# Designing a minibinder for a DNA repair protein

The target is a DNA repair protein from Gammaproteobacteria, possibly a single domain of it. Its site is mostly helical and mixes hydrophobic and charged side chains.

Target sequence: MESQLTASEVFSNPTTVKQYCQLQISLERDEHFCCLFLNTRHSLISFERLFRGTVDGASVYPRVVVRRCLELNASAVIFTHNHPSGIAEPSRDDATITRRLKDALALIDVRVLDHIVVGTGGTTSMAEQGLL

Starting binder, 78 residues: QSPVLRRAKRAYQDVLELIVIAGEEHQRVKRRAPKRERGRRRTLLRLIEKAKRAGKEHEATYRRVVAEEEERQRRKKQ

This is the structural model for those sequences.
């Protein structure tokens, strides 16, 4: 039970990624859009809360994510955000912004591995639902 | 402005911003550690060229969508 996980092992297991995201933001009262910046081995370089407020094309800016990826020399990212309503179901706006970010990051060879939507009692992986 | 046009314009703008950002990072790396980061600098130059090619494609798409929207508006006014 007490196996020690390295940072890289934490982010190679989908269940552990979901639990990490849930721990970070499930209780936040506002929407936070966050990014896990990963290196080539998918080890965490940095977890950053990039935007606060409604997750949509007016509030989430690809340029901010692109700049941080380049500054950190990230090879991959995982996005996560919470729904203060508690519902972990991805919205249409979530899918739209994820596609826009994926398209932008592809131009700098950064892969979007997943987008984890966090509710009060659970999480949803957009990759597992075919929404990437 | 139609949703299709707005999305095409936004996509084009995103690529243009990306080109600027990658160029700025290239200059920062070049000034900071020119020999130590030669591999990183080459990678950034490659990404900039890739983005410039994508920019030409997005510009063409945007111009086509504009033309299609103008034709649609002309038909509505007849």
């Amino acid at each position: 039970m007490e196996s020690q996980l390295t940072a890289s092992e934490v982010f190679s297991n989908p269940t552990t990624v979901k639990q990490y995201c849930q721990l970070q933001i499930s209780l936040e009262r506002d929407e936070h859009f966050c990014c896990l910046f990963l290196n080539t081995r998918h080890s965490l370089i940095s977890f950053e809360r990039l935007f606060r407020g409604t997750v949509d094309g007016a509030s989430v800016y690809p340029r901010v994510v692109v700049r941080r990826c380049l500054e950190l020399n990230a090879s991959a990212v995982i996005f996560t955000h919470n729904h203060p309503s508690g519902i972990a179901e991805p919205s249409r706006d979530d899918a739209t912004i994820t596609r826009r970010l994926k398209d932008a990051l592809a131009l700098i060879d950064v892969r979007v591995l997943d987008h984890i939507v966090v509710g009060t009692g659970g999480t949803t992986s957009m990759a597992e639902q075919g929404l990437l | 402005q139609s949703p299709v046009l707005r999305r095409a314009k936004r996509a084009y703008q995103d690529v243009l911003e990306l080109i600027v950002i990658a160029g700025e990072e290239h200059q920062r790396v070049k000034r900071r550690a020119p020999k130590r980061e030669r591999g990183r600098r080459r990678t950034l130059l490659r990404l900039i060229e890739k983005a410039k090619r994508a920019g030409k494609e997005h510009e063409a798409t945007y111009r086509r969508v504009v033309a299609e929207e103008e034709e649609r508006q002309r038909r509505k006014k007849q």

The site comprises the target's Pro62, Arg63, Val66, Arg67, Leu70, Arg100, Ala104, Ala106, Leu107 and Ile108 in helices, with Asn73 and Asp109 in loops. All structures and binding changes here are computed, not measured.

Each mutant is built on and compared with the working design, the best so far. Mutated positions always belong to the binder.

## Mutant 1: R40S

Arg40, in binder helix 2, hydrogen-bonds to the target's Leu70 backbone and to Asn73, which it also lies against. Would R40S outcompete the working design?

Prediction: No, it would plausibly lose badly. No reliable pose emerges; serine is probably too short to reach these partners.

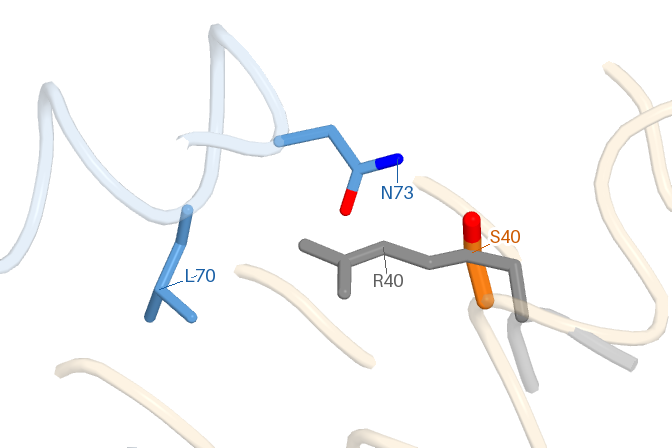
R40S near the target's Leu70 and Asn73, with the old side chain gray, the new one orange and target residues blue. These views use one predicted model apiece and draw its polar contacts as dashes; the text follows the consensus of the predictions, so the two can differ.

## Mutant 2: R40L

Leucine replaces the same hydrogen-bonding arginine. What verdict would you give R40L?

Prediction: Strongly unfavourable. The binder has no convincing placement. Leucine's side chain cannot donate hydrogen bonds, suggesting that bulk alone is insufficient here.

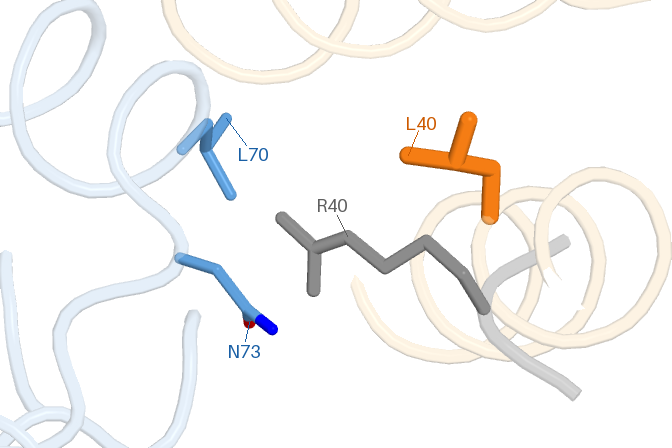
R40L, overlaid on the earlier pose, near Leu70 and Asn73.

## Mutant 3: R10I+V15Y

In helix 1, Arg10 rests against the target's like-charged Arg100, and Val15 grazes its Leu107. Is R10I+V15Y an upgrade or a downgrade?

Prediction: A large downgrade, with no dependable pose. Tyrosine may crowd the interface, but either mutation could be responsible.

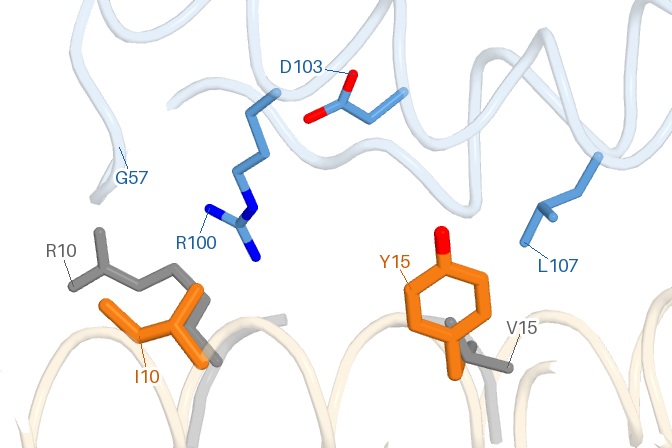
R10I+V15Y with Gly57, Arg100, Asp103 and Leu107.

## Mutant 4: E24D+L44A

Glu24, in helix 1, forms a salt bridge with the target's Arg67; Leu44, in helix 2, brushes its Leu70. Which way does affinity move?

Prediction: Sharply downward, and the pose becomes uncertain. Aspartate's shorter reach or the loss of leucine's bulk could explain it.

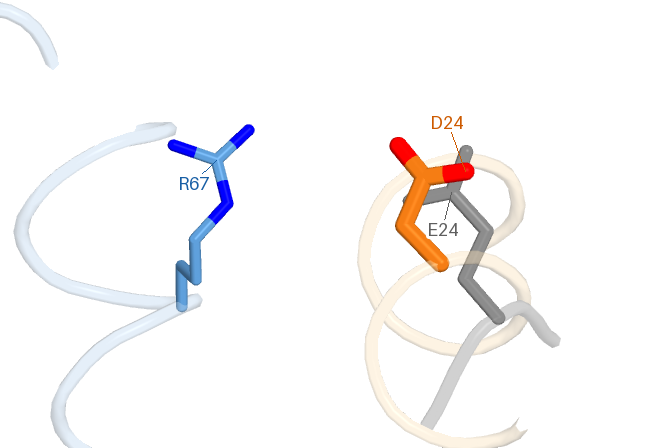
E24D beside Arg67.

## Mutant 5: E24F

Phenylalanine replaces the glutamate paired with the target's Arg67. Does E24F strengthen or weaken binding?

Prediction: It weakens binding greatly, leaving no trustworthy pose. A bulky, nonpolar ring seems a poor substitute at this charged spot.

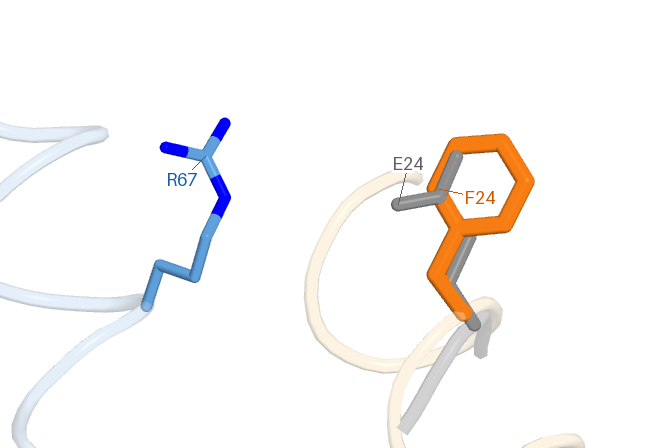
E24F beside Arg67.

## Mutant 6: L18Q

Leu18, in helix 1, nestles among the target's Val66, Ala104, Leu107 and Ile108. Would L18Q outcompete the working design?

Prediction: No, it would plausibly fall far behind. The binder finds no clear position, probably because burying a polar amide among hydrophobic groups is costly.

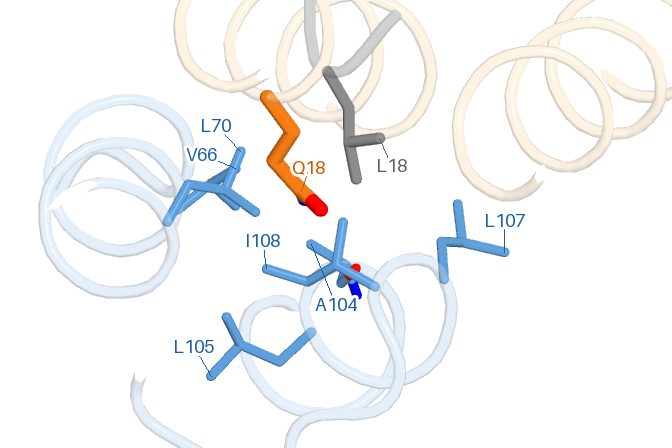
L18Q, overlaid on the earlier pose, with Val66, Leu70, Ala104, Leu105, Leu107 and Ile108.

## Mutant 7: L18H

Histidine takes Leu18's place against the same hydrophobic patch. What is your verdict?

Prediction: Very unfavourable, again without a credible pose. Like glutamine, histidine brings polar atoms to a surface that apparently wants hydrocarbon.

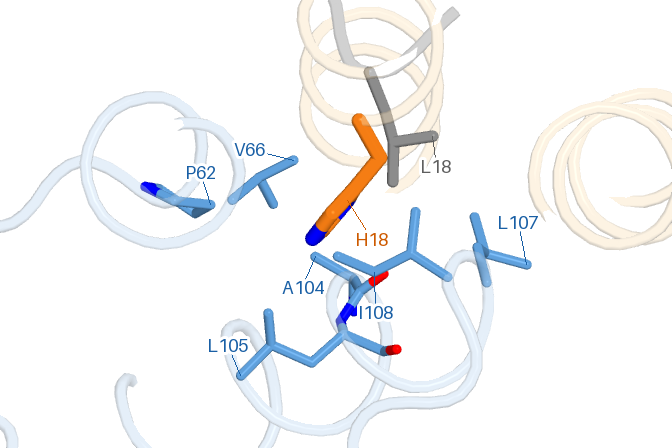
L18H, overlaid on the earlier pose, with Pro62, Val66, Ala104, Leu105, Leu107 and Ile108.

## Mutant 8: L47W

Leu47, in helix 2, lies against the target's Ile108 and Asp109. Is L47W an upgrade or a downgrade?

Prediction: A large upgrade. Tryptophan keeps those contacts, reaches the target's Leu70 and hydrogen-bonds to Asp109, although binder Arg40 stops packing against Asn73. A broad ring bearing an NH donor likely suits this border between hydrophobic and acidic surface. L47W joins the working design.

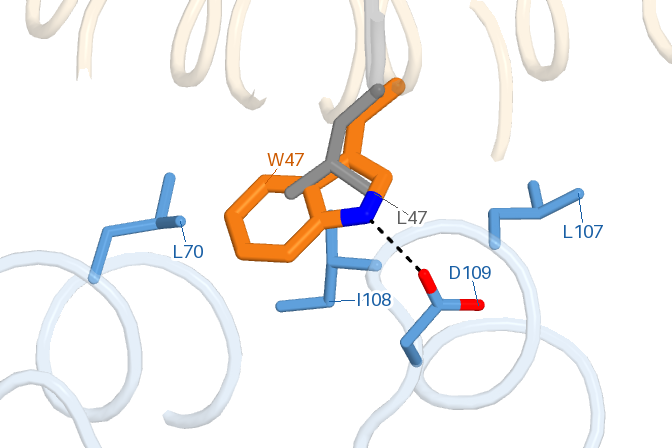
L47W with Leu70, Leu107, Ile108 and Asp109.

## Mutant 9: I21V+A51F

Ile21, in helix 1, leans on the target's Arg63 and Arg67; Ala51, in helix 2, skims its Leu107. Which way does affinity move?

Prediction: Steeply downward. Val21 meets Val66 and Arg67 but misses Arg63, while Phe51 contacts Leu107 and Ile108. Binder Val15 and Leu18 lose Leu107, and binder Lys50's hydrogen bond shifts from the Ala106 backbone to Leu107's. The ring may displace useful packing, though valine could share the blame.

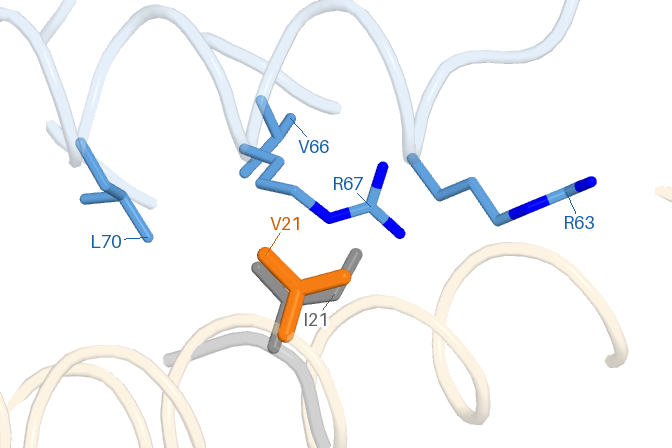
I21V with Arg63, Val66, Arg67 and Leu70.

## Mutant 10: E17A+R40E

Glu17, in helix 1, packs and forms a salt bridge with the target's Arg63; Arg40 hydrogen-bonds to its Leu70 backbone and Asn73. Does this pair strengthen or weaken binding?

Prediction: It weakens binding severely, with no settled pose. Losing Arg40 may suffice, as earlier mutants suggest, so Glu17's importance remains unclear.

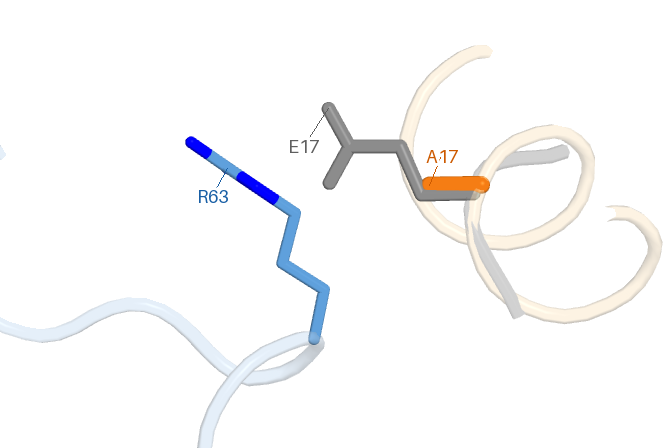
E17A beside Arg63.

## Mutant 11: R10K+D14E

Arg10 touches the target's Arg100, with which Asp14, also in helix 1, forms a salt bridge. Would R10K+D14E outcompete the working design?

Prediction: No, it would plausibly lose by a wide margin. Lys10 stays beside Arg100 and hydrogen-bonds to the target's Gly57 backbone; Glu14 keeps the bridge and touches Pro62. However, binder Val15, Leu18 and Ala54 all lose Leu107, hinting that the binder shifts off the hydrophobic patch.

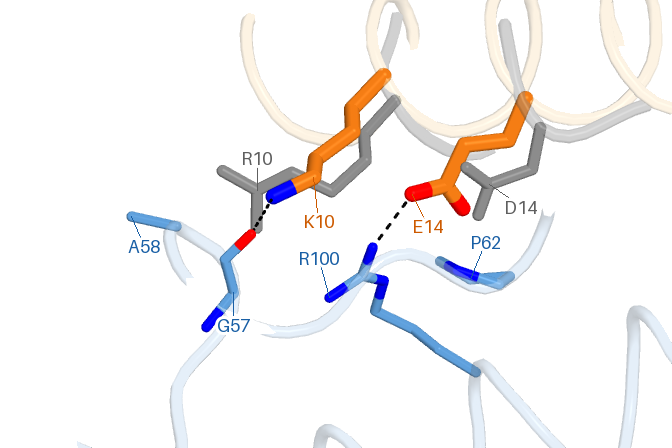
R10K+D14E with Gly57, Ala58, Pro62 and Arg100.

## Mutant 12: E24Q+K50R

Glu24 pairs with the target's Arg67. Lys50, in helix 2, hydrogen-bonds to the Ala106 backbone, rests on Leu107 and forms a salt bridge with Asp109. What is your verdict?

Prediction: Neutral; binding is flat. Gln24 only grazes Arg67, and binder Ala54 loses Leu107. Arg50 retains lysine's contacts and adds a hydrogen bond to the Leu107 backbone. Either the changes offset each other or both are tolerated. Neither is kept.

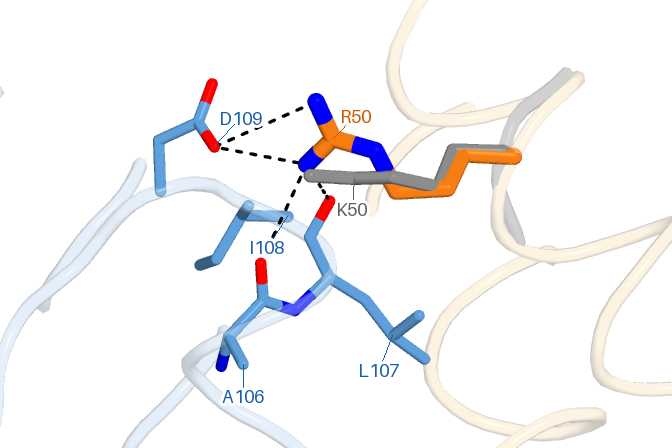
K50R with Ala106, Leu107, Ile108 and Asp109.

## Mutant 13: D14E+E17D

Asp14 and Glu17 form salt bridges with the target's Arg100 and Arg63, respectively. Is exchanging them an upgrade or a downgrade?

Prediction: A downgrade. Both bridges survive and Glu14 touches Pro62, but binder Val15 loses Leu107. Side-chain length may matter even when charge is preserved.

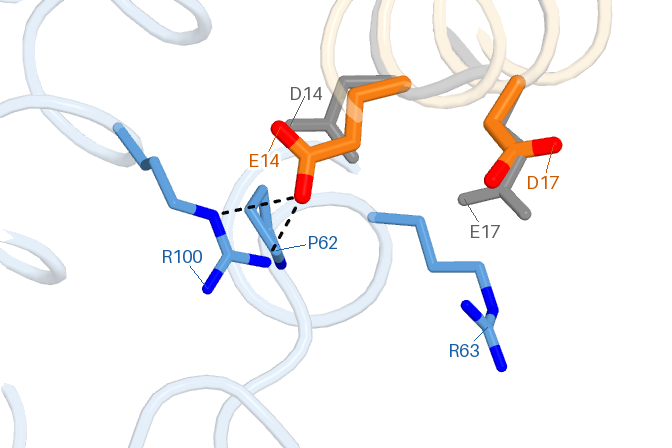
D14E+E17D with Pro62, Arg63 and Arg100.

## Mutant 14: A22L

Ala22, in helix 1, just reaches the target's Leu70. Which way does affinity move with A22L?

Prediction: It stays about level. Leucine packs against Leu70 and Ile108, but binder Val15 loses Leu107, Glu17 its packing on Arg63, and Arg40 its hydrogen bond to Asn73. Gains and losses seem to cancel, and Ala22 stays.

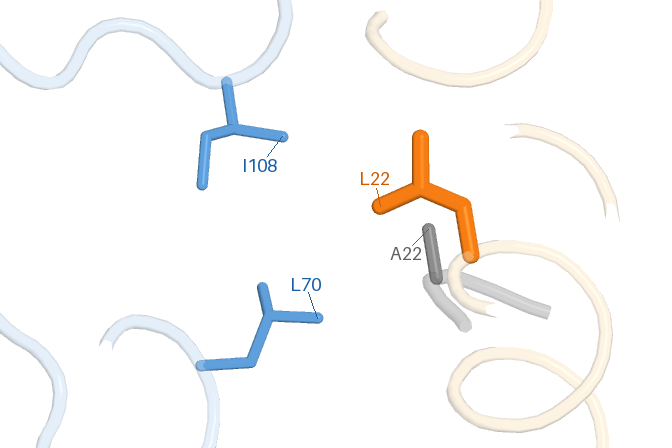
A22L with Leu70 and Ile108.

## Mutant 15: E24Y

Tyrosine replaces Glu24, the partner of the target's Arg67. Does E24Y strengthen or weaken binding?

Prediction: It weakens binding. Tyr24 makes no lasting target contact, so the salt bridge is apparently given up for nothing.

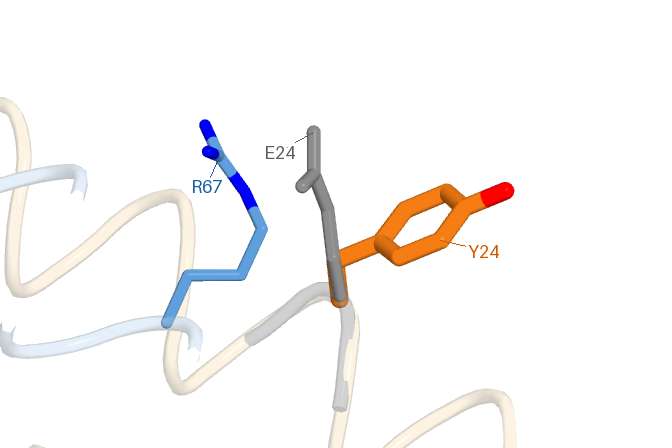
E24Y beside Arg67.

## Mutant 16: L18I+E25V

Leu18 covers the target's hydrophobic patch, and Glu25, also in helix 1, lies against its Leu70. Would L18I+E25V outcompete the working design?

Prediction: Plausibly not; they look evenly matched. Ile18 retains only Val66 and Ala104, Val25 still meets Leu70, and binder Ala54 loses Leu107. Staying hydrophobic probably makes position 18's change tolerable, though valine might compensate. Neither mutation is kept.

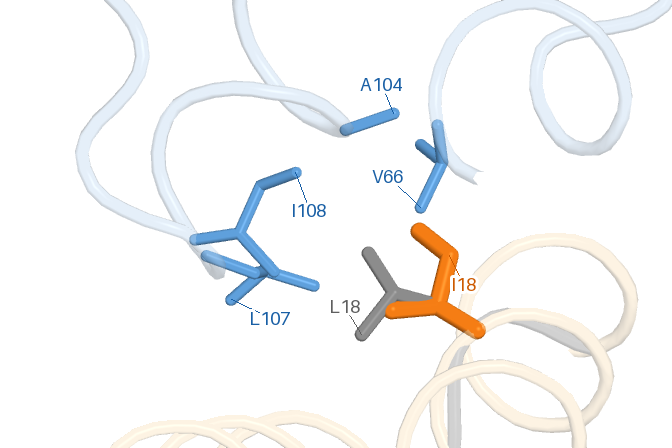
L18I with Val66, Ala104, Leu107 and Ile108.

## Mutant 17: R10A+E37G

Arg10 presses against the target's Arg100, while Glu37, in a loop, has no stable target contact. What is your verdict?

Prediction: Favourable; binding goes up. Ala10 scarcely meets Arg100 and Gly37 stays clear of the target, while binder Leu18 loses Ala104 and Ala54 loses Leu107. A small, neutral residue may relieve charge repulsion, but glycine's effect on the loop could also contribute. Both mutations join the working design.

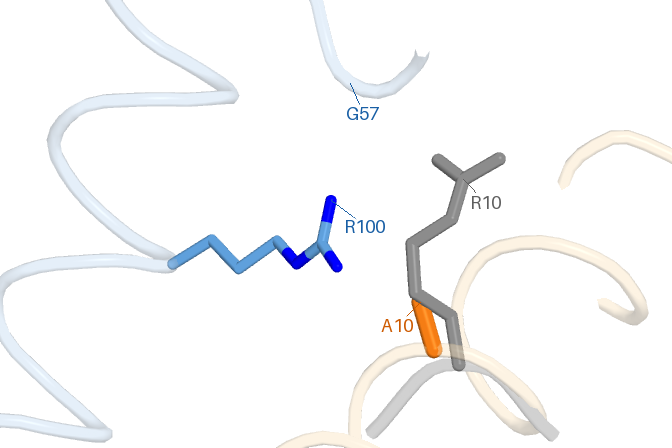
R10A with Gly57 and Arg100.

## Mutant 18: D14S

Asp14 now packs against the target's Pro62 and Arg100, retaining its salt bridge to the latter. Is D14S an upgrade or a downgrade?

Prediction: A downgrade. Serine keeps only Pro62, suggesting that the charge pairing with Arg100 is valuable.

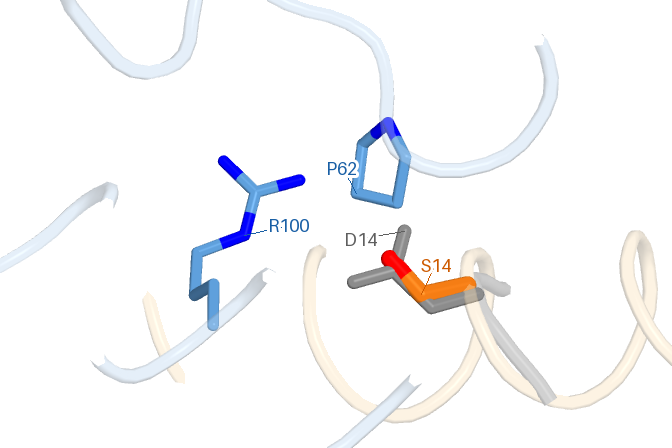
D14S with Pro62 and Arg100.

## Mutant 19: A22F+A51Y

Ala22 and Ala51 lightly touch the target's Leu70 and Leu107, respectively. Which way does affinity move?

Prediction: Far downward, with no reliable pose. One or both rings may be too large for these gaps.

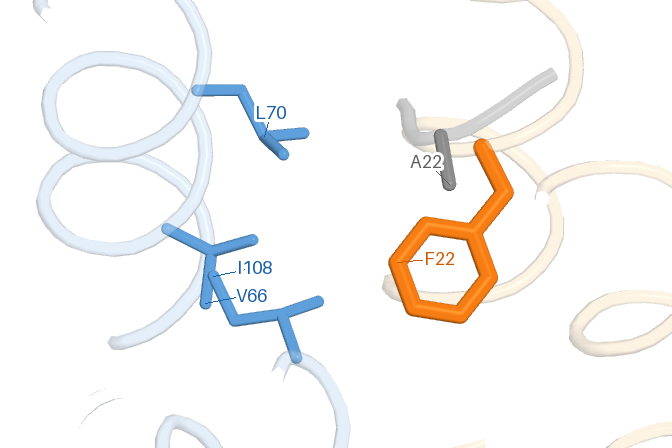
A22F with Val66, Leu70 and Ile108.

## What this target wants

The best design carries R10A+E37G+L47W. It is predicted to bind far better than the start, with a confidently modelled interface.

Final sequence: QSPVLRRAKAAYQDVLELIVIAGEEHQRVKRRAPKRGRGRRRTLLRWIEKAKRAGKEHEATYRRVVAEEEERQRRKKQ

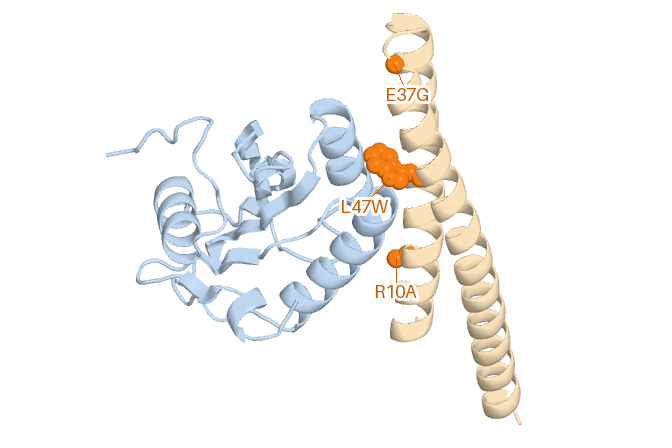
The final complex, with the target pale blue, the binder pale orange and side chains that differ from the start as orange spheres.

The predictions favour an aliphatic residue at binder position 18, against the target's Val66, Leu107 and Ile108, and tryptophan at 47, spanning Leu70, Ile108 and Asp109. Binder Ile21 and Glu25 add packing nearby.

Around this centre, they favour binder Asp14, Glu17 and Glu24 facing the target's Arg100, Arg63 and Arg67, although Glu17 is never changed alone and Gln24 is tolerated alongside Arg50. Binder Arg40 supplies hydrogen bonds to Leu70's backbone and Asn73, and a long, basic residue at 50 suits Asp109. Alanine at 10 is favoured together with glycine at 37.

The predictions argue against polar residues at 18, aromatics at 24, and replacing Arg40 or Asp14. Aromatics at 15, 22 and 51 also look risky, though each appears only with another mutation.